# Minibinder edits on a cupin domain

The binder covered a patch of strands and loops on a cupin domain-containing protein from a Deltaproteobacteria bacterium. This surface mixed aromatic rings and prolines with histidines and charged side chains.

Target sequence: MVKYLVEQEVKGDVFPEPFARTIKHLASPQTLGTQKIWLGIDEIQPHNSSNGHAHGGQEEVFFFLSGQGQVKLNEEEIEVGPGYCVFCPMGSFHQVINPGETILRFVAVVSPPFTPEGFGSSHGKTRKG

Starting binder, a helical protein of 63 residues: SEEVEEIMKLIDEHKDANGITEEMFKDPINQKVVRQFIKTVLENEPDISKEELVLKALTFFPV

Predicted structure:
Amino acid sequence: MVKYLVEQEVKGDVFPEPFARTIKHLASPQTLGTQKIWLGIDEIQPHNSSNGHAHGGQEEVFFFLSGQGQVKLNEEEIEVGPGYCVFCPMGSFHQVINPGETILRFVAVVSPPFTPEGFGSSHGKTRKG
Amino acid sequence: SEEVEEIMKLIDEHKDANGITEEMFKDPINQKVVRQFIKTVLENEPDISKEELVLKALTFFPV
Repeated sequence: MVKYLVEQEVKGDVFPEPFARTIKHLASPQTLGTQKIWLGIDEIQPHNSSNGHAHGGQEEVFFFLSGQGQVKLNEEEIEVGPGYCVFCPMGSFHQVINPGETILRFVAVVSPPFTPEGFGSSHGKTRKG
Repeated sequence: SEEVEEIMKLIDEHKDANGITEEMFKDPINQKVVRQFIKTVLENEPDISKEELVLKALTFFPV
């Protein structure tokens, strides 16, 4: 059976200022059952950015769909817009910055995918107020 | 809340496996943003599994 979802139907995870953006999980072990990749949509609000930090365990690719922005990669920075494809090697510092007035929207690919393995309660804990 | 802190503990326990450094996790602004995200999700989806909530929160850091 073909496994798919429709991006427009995905609600997305909304983060607050100063890193205001929506991240939609599209392909992952937990959604479409991919084994080695995570793929999602990132929509960065005007005058916001991703948090900029180095990490060592994953490589990432950004493919820009709409808007204008900047990618900081280690000591380098490039302007990005529709059609730009940026590779962030394992261990690199990266930050995606939206200095503009429109949403900066791009595909993010991460490999290996996020692993929440080994913690979900088998007793199904619910929210406690 | 107790539930927010429980999720933060799970993120901390899984950060290394997901390429998140101690510096990234402990940054006060990152902490504030992630705690607020968790609180908002719990208010909107009170029955969400901890695994799903941690997975959502983990993507904030590397992406």

All structures and binding effects described here came from computation, and none was measured in a laboratory. Each variant was made from, and compared with, the best design so far. Edits always refer to the binder.

## p.Phe37Ile and p.Phe61Leu

Phe37, in helix 3, lay against target Asp13, Val14 and Phe15, while Phe61, in helix 4, only grazed target Asn51. The variant was predicted to bind far worse and was dropped. No reliable bound structure emerged. Losing the broad ring at 37 may have mattered, but the edits were not separated.

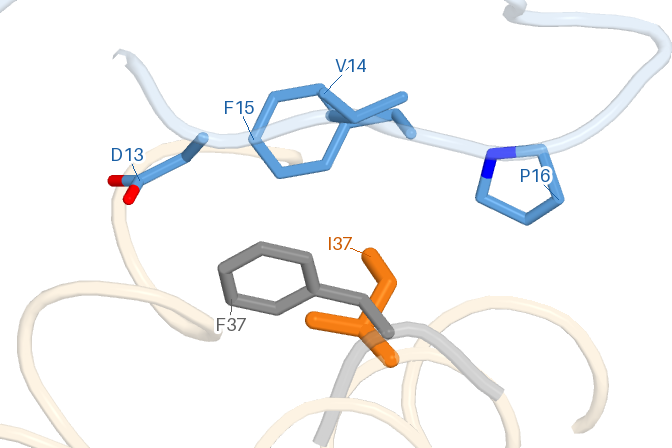
p.Phe37Ile by target Asp13, Val14, Phe15 and Pro16, with the old side chain gray, the new one orange and target residues blue. In every panel, a dashed line is a polar contact in that particular model; the description keeps to bonds found in a majority of the models.

## p.Lys56Ala and p.Phe60Gln

Lys56 formed a salt bridge with target Asp13. Phe60 rested on target Phe15, Phe19 and Asn51, and its backbone hydrogen-bonded to target Arg21. Predicted affinity was much lower, and the pair was discarded. The binder's placement became uncertain, plausibly because a charge pair and aromatic packing were removed together.

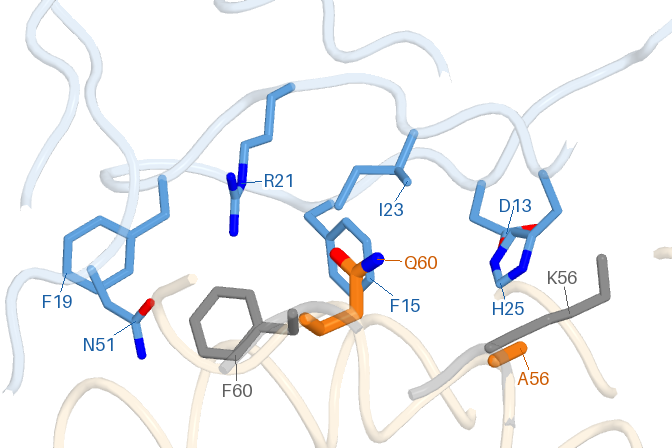
p.Phe60Gln and p.Lys56Ala, overlaid on the earlier pose, near target Asp13, Phe15, Phe19 and Arg21.

## p.Met24Phe

Met24, in helix 2, leaned on target His53. The edit was computed to be unfavorable and was not kept. The ring reached target Asn51, Gly52 and His53, but binder Leu10 lost target Phe119 and binder Val63 lost target Ile23. The added bulk may have shifted the binder.

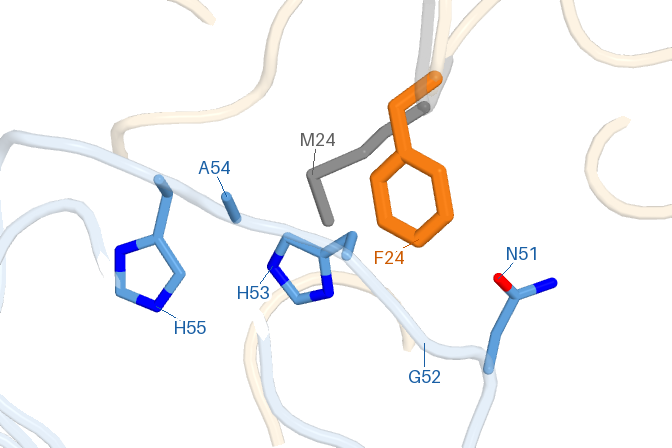
p.Met24Phe beside target Asn51, Gly52 and His53.

## p.Met24Arg

The same methionine against target His53 became a long, positively charged residue. This variant was less likely to bind, by the model, so Met24 stayed. Arginine hydrogen-bonded to the backbone of target Gly52 but gave up the His53 packing, perhaps a poor trade.

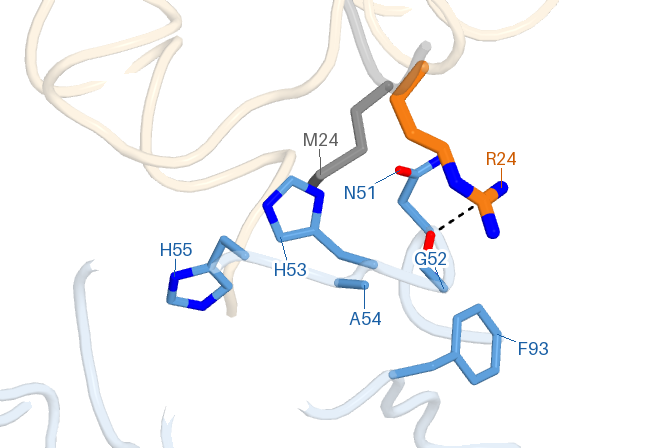
p.Met24Arg beside target Gly52, His53 and Ala54.

## p.Val54Lys, p.Leu55His and p.Val63Lys

Val54 touched target Phe119, and Leu55 touched target Gln30 and Phe114. The terminal Val63 sat among target Ile23, Trp38 and Phe114, with a backbone hydrogen bond to Arg21. The set was expected to hurt greatly and was rejected. The model could not place the binder with confidence. Polar groups probably suited these largely hydrophobic surfaces poorly, though no single edit could be blamed.

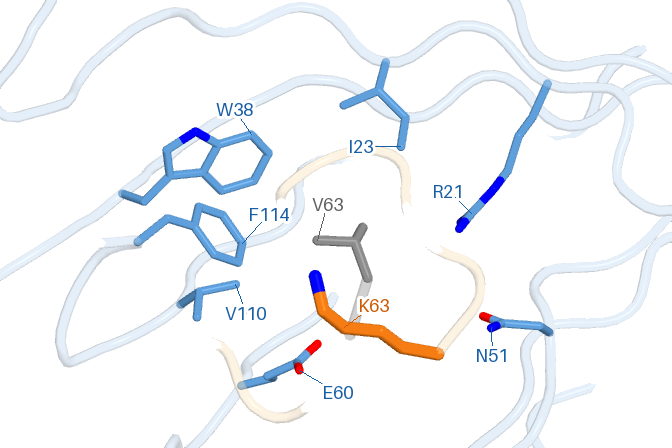
p.Val63Lys, overlaid on the earlier pose, near target Ile23, Trp38 and Phe114.

## p.Leu55Ile

Leu55, against target Gln30 and Phe114 in helix 4, was exchanged for its isomer. Predicted affinity was higher, and this became the best design so far. Isoleucine kept Gln30 and traded Phe114 for target Thr115 and Pro116. Branching nearer the backbone may have fitted that loop more closely.

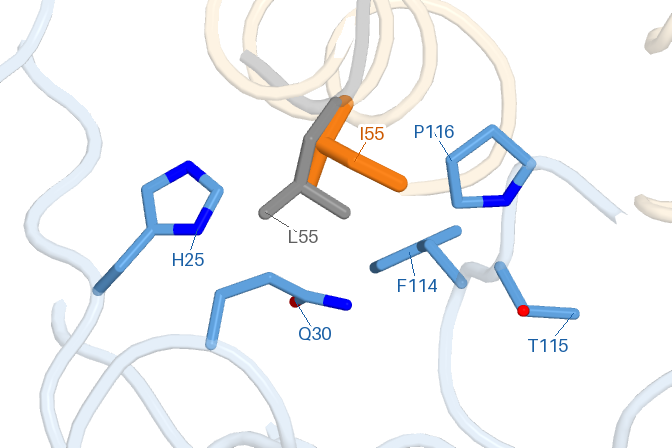
p.Leu55Ile among target Gln30, Phe114, Thr115 and Pro116.

## p.Val63Gln

Val63 had nestled against target Ile23, Trp38 and Phe114. With glutamine there, the binder was predicted to bind much worse, and valine was retained. The new residue hydrogen-bonded to target Arg21 and lay against target Ser50 and Phe62. Leaving the original hydrophobic cluster was the likely cost.

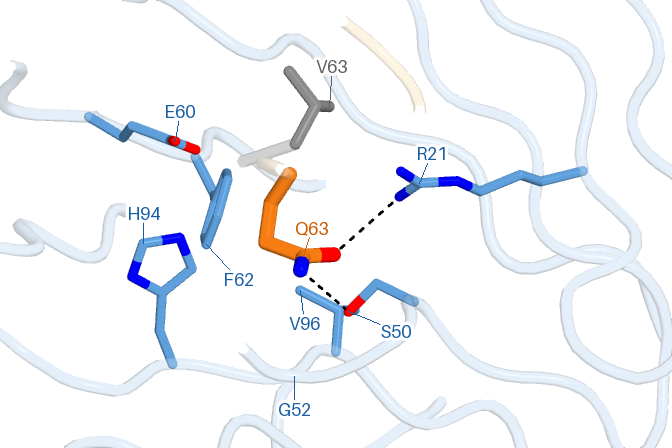
p.Val63Gln near target Arg21, Ser50 and Phe62.

## p.Phe60Met

The ring of Phe60 spanned target Phe15, Phe19 and Asn51. Methionine was computed to be unfavorable and was not adopted. It preserved the Phe15 contact and the backbone bond to target Arg21, but lost Phe19 and Asn51. A thin, flexible chain apparently could not cover the same area.

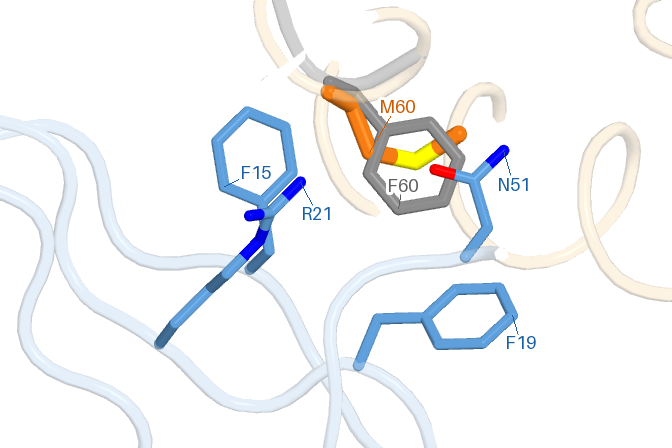
p.Phe60Met with target Phe15, Phe19, Arg21 and Asn51.

## p.Phe37Met and p.Pro62Gln

Phe37 contacted target Asp13 and Phe15. Pro62, at the end of helix 4, touched target Phe114 and made a backbone hydrogen bond to target His94. Predicted affinity was about unchanged, and neither edit was kept. Met37 held only Phe15, while Gln62 kept Phe114 and bonded to target His55 and Gln58 in place of His94. Gains and losses may have cancelled.

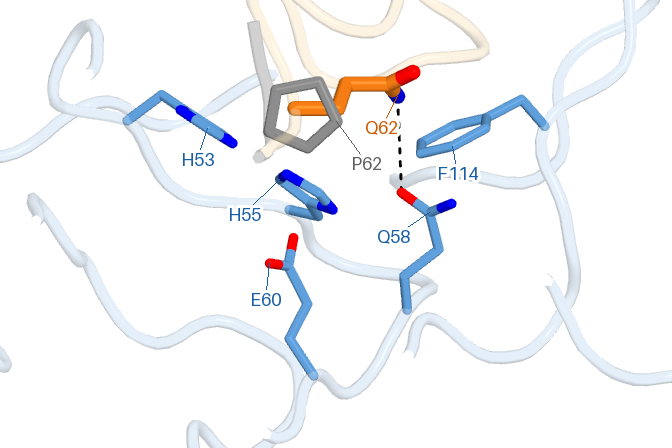
p.Pro62Gln near target His55, Gln58 and Phe114.

## p.Pro62Val

Here only the proline against target Phe114 and His94 changed. The edit was expected to help and was carried forward. Valine kept both interactions, while neighboring contacts shifted without an obvious net gain. Freeing the backbone from the proline ring might have eased the end of the helix, but the contacts did not explain the result.

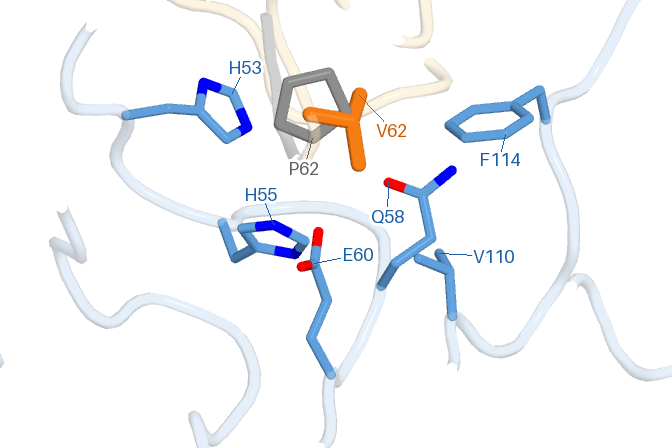
p.Pro62Val near target His53, His55 and Phe114.

## p.Ile20Val and p.Met24Asp

Ile20, in a loop, brushed target His53, and Met24 lay against it. The pair made the binder more likely to bind, by the model, and both edits were kept. Val20 had no lasting contact, Asp24 stayed on His53, and binder His14 moved its backbone-directed bonding from target Glu117 to Gly118 and Phe119. A short acid may suit the histidine better than the larger residues tried earlier, although its effect was not isolated.

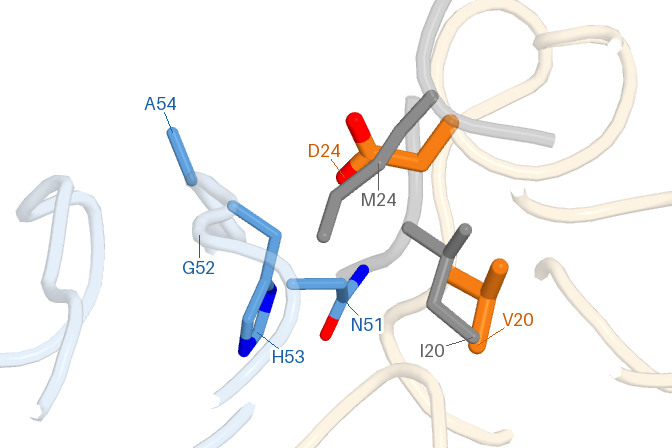
p.Met24Asp and p.Ile20Val by target Asn51, Gly52 and His53.

## p.Leu10Ile, p.Glu51Asp and p.Val62Met

Leu10, in helix 1, touched target Phe119, and Glu51, in helix 4, touched target Pro116 and Phe119. Val62 met target His53 and Phe114, with backbone bonds to His53 and His94. Predicted affinity fell, and the variant was set aside. Ile10 lost its contact, Asp51 scarcely reached the target, and Met62 kept Phe114 but bonded to target His55 instead. Thinner packing around Phe119 was one possible cause.

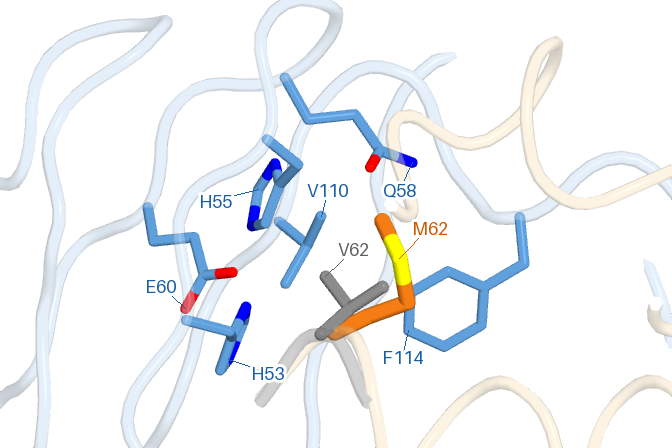
p.Val62Met near target His53, His55 and Phe114.

## p.Ile55Met, p.Phe60Met and p.Val62Ala

Ile55 touched target Gln30, Phe60 covered target Phe15, Phe19 and Asn51, and Val62 met target His53, His94 and Phe114. The combination was computed to be strongly unfavorable and was abandoned. Met55 moved to target His25 and Pro116, Met60 again lost Phe19 and Asn51, and Ala62 lost the His94 bond and His53 packing. Met60 had been unfavorable alone, so it probably contributed.

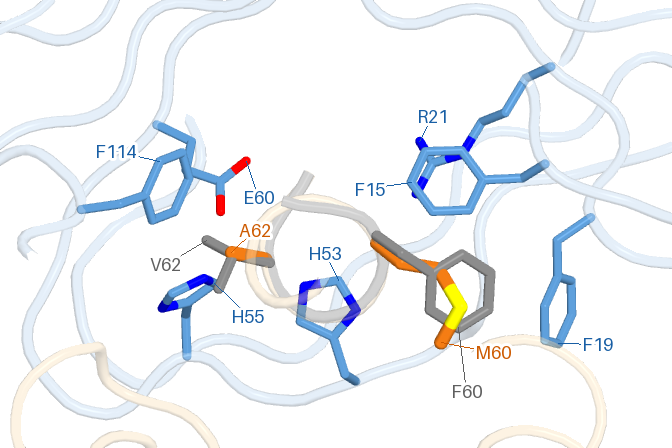
p.Val62Ala and p.Phe60Met near target Phe15, Phe19, His53 and Phe114.

## p.His14Asn, p.Asn44Glu and p.Phe61Leu

His14, in helix 1, lay along target Gly118 and Phe119 and bonded to their backbone. Asn44, in helix 3, had no lasting partner, and the backbone of Phe61 bonded to target His53. The variant was predicted to bind better and became the best design so far.

Asn14 settled on target Pro116 and Glu117, bonding to the latter's backbone. Glu44 formed a salt bridge with target Lys11, and Leu61 added a backbone bond to target Asn51. Any of these could have helped. The tolerance of Leu61 here suggested that Ile37 had been the problem in the first variant, though the background had changed.

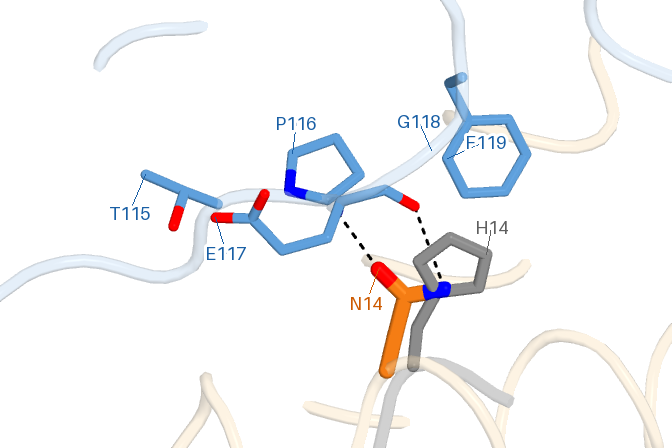
p.His14Asn along target Pro116, Glu117, Gly118 and Phe119.

## p.Glu51His

Glu51 rested on target Pro116 and Phe119. The model saw no real change in the likelihood of binding, and glutamate stayed. Histidine made the same contacts, suggesting that reach mattered more than charge here.

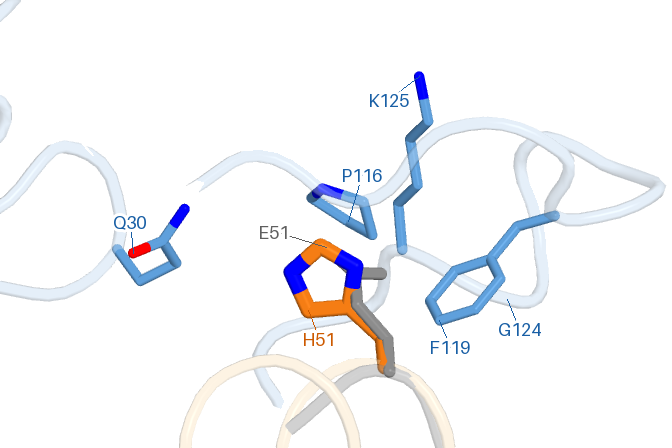
p.Glu51His near target Pro116 and Phe119.

## p.Glu13Ser

Glu13, in helix 1, had no persistent contact with the target. The edit was computed to be roughly neutral and was not retained. Serine also found no partner, consistent with a position outside the interface.

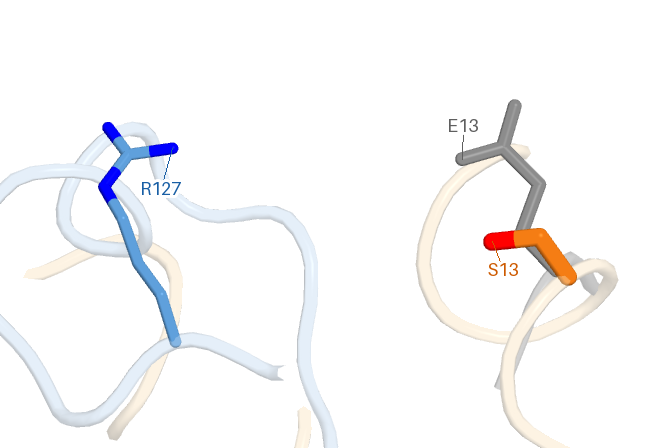
p.Glu13Ser with target Arg127.

## p.Leu58Phe and p.Phe60Leu

Leu58, in helix 4, skimmed target Phe114, while Phe60 lay against target Phe15, Phe19, Arg21 and Asn51. These edits were expected to hurt and were dropped. Phe58 gained fuller contact with Phe114, but Leu60 lost its packing on Phe19 and Arg21. As with methionine, the missing ring at 60 was a likely, though here unisolated, cause.

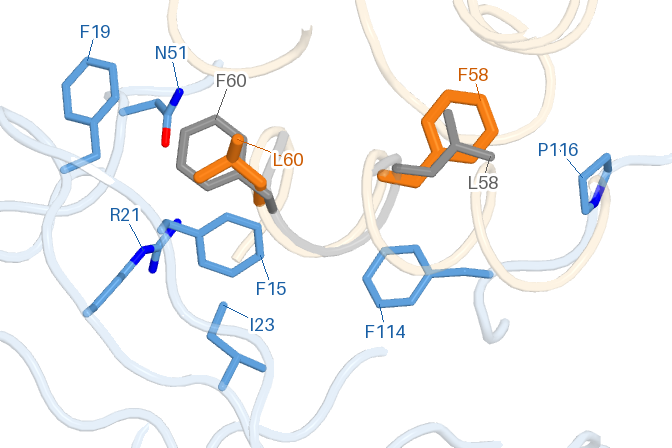
p.Phe60Leu and p.Leu58Phe near target Phe15, Phe19, Arg21 and Phe114.

## The resulting design

The best design overall carried p.His14Asn, p.Ile20Val, p.Met24Asp, p.Asn44Glu, p.Leu55Ile, p.Phe61Leu and p.Pro62Val. It was predicted to bind far better than the start, with a confidently modelled interface.

Final sequence: SEEVEEIMKLIDENKDANGVTEEDFKDPINQKVVRQFIKTVLEEEPDISKEELVIKALTFLVV

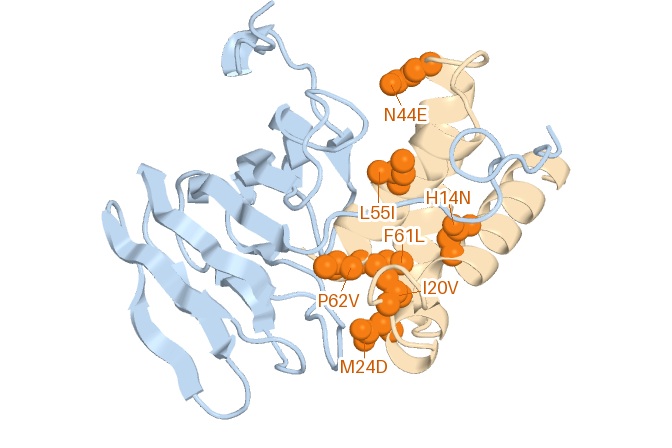
The whole final complex, with the target pale blue, the binder pale orange and side chains differing from the start as orange spheres.

## What this target wants from a binder

The predictions favored hydrophobic packing from helix 4: an aromatic ring at binder position 60 against target Phe15 and Phe19, valine at 63 against target Trp38, valine at 62 against target Phe114, and isoleucine at 55 by target Gln30 and Pro116. Binder Leu10 and Val54 covered target Phe119, and binder Phe37 covered target Phe15.

Around this core, the favored design paired binder Lys56 with target Asp13, binder Glu44 and Glu45 with target Lys11, and binder Asp24 with target His53. Binder Asn14 bonded to the backbone of target Glu117. None of these polar residues was tested alone.

The predictions argued against removing the ring at binder position 60, placing polar residues at 63, or putting phenylalanine or arginine at 24. Less certainly, they disfavored isoleucine at 37 and polar residues at 54 and 55.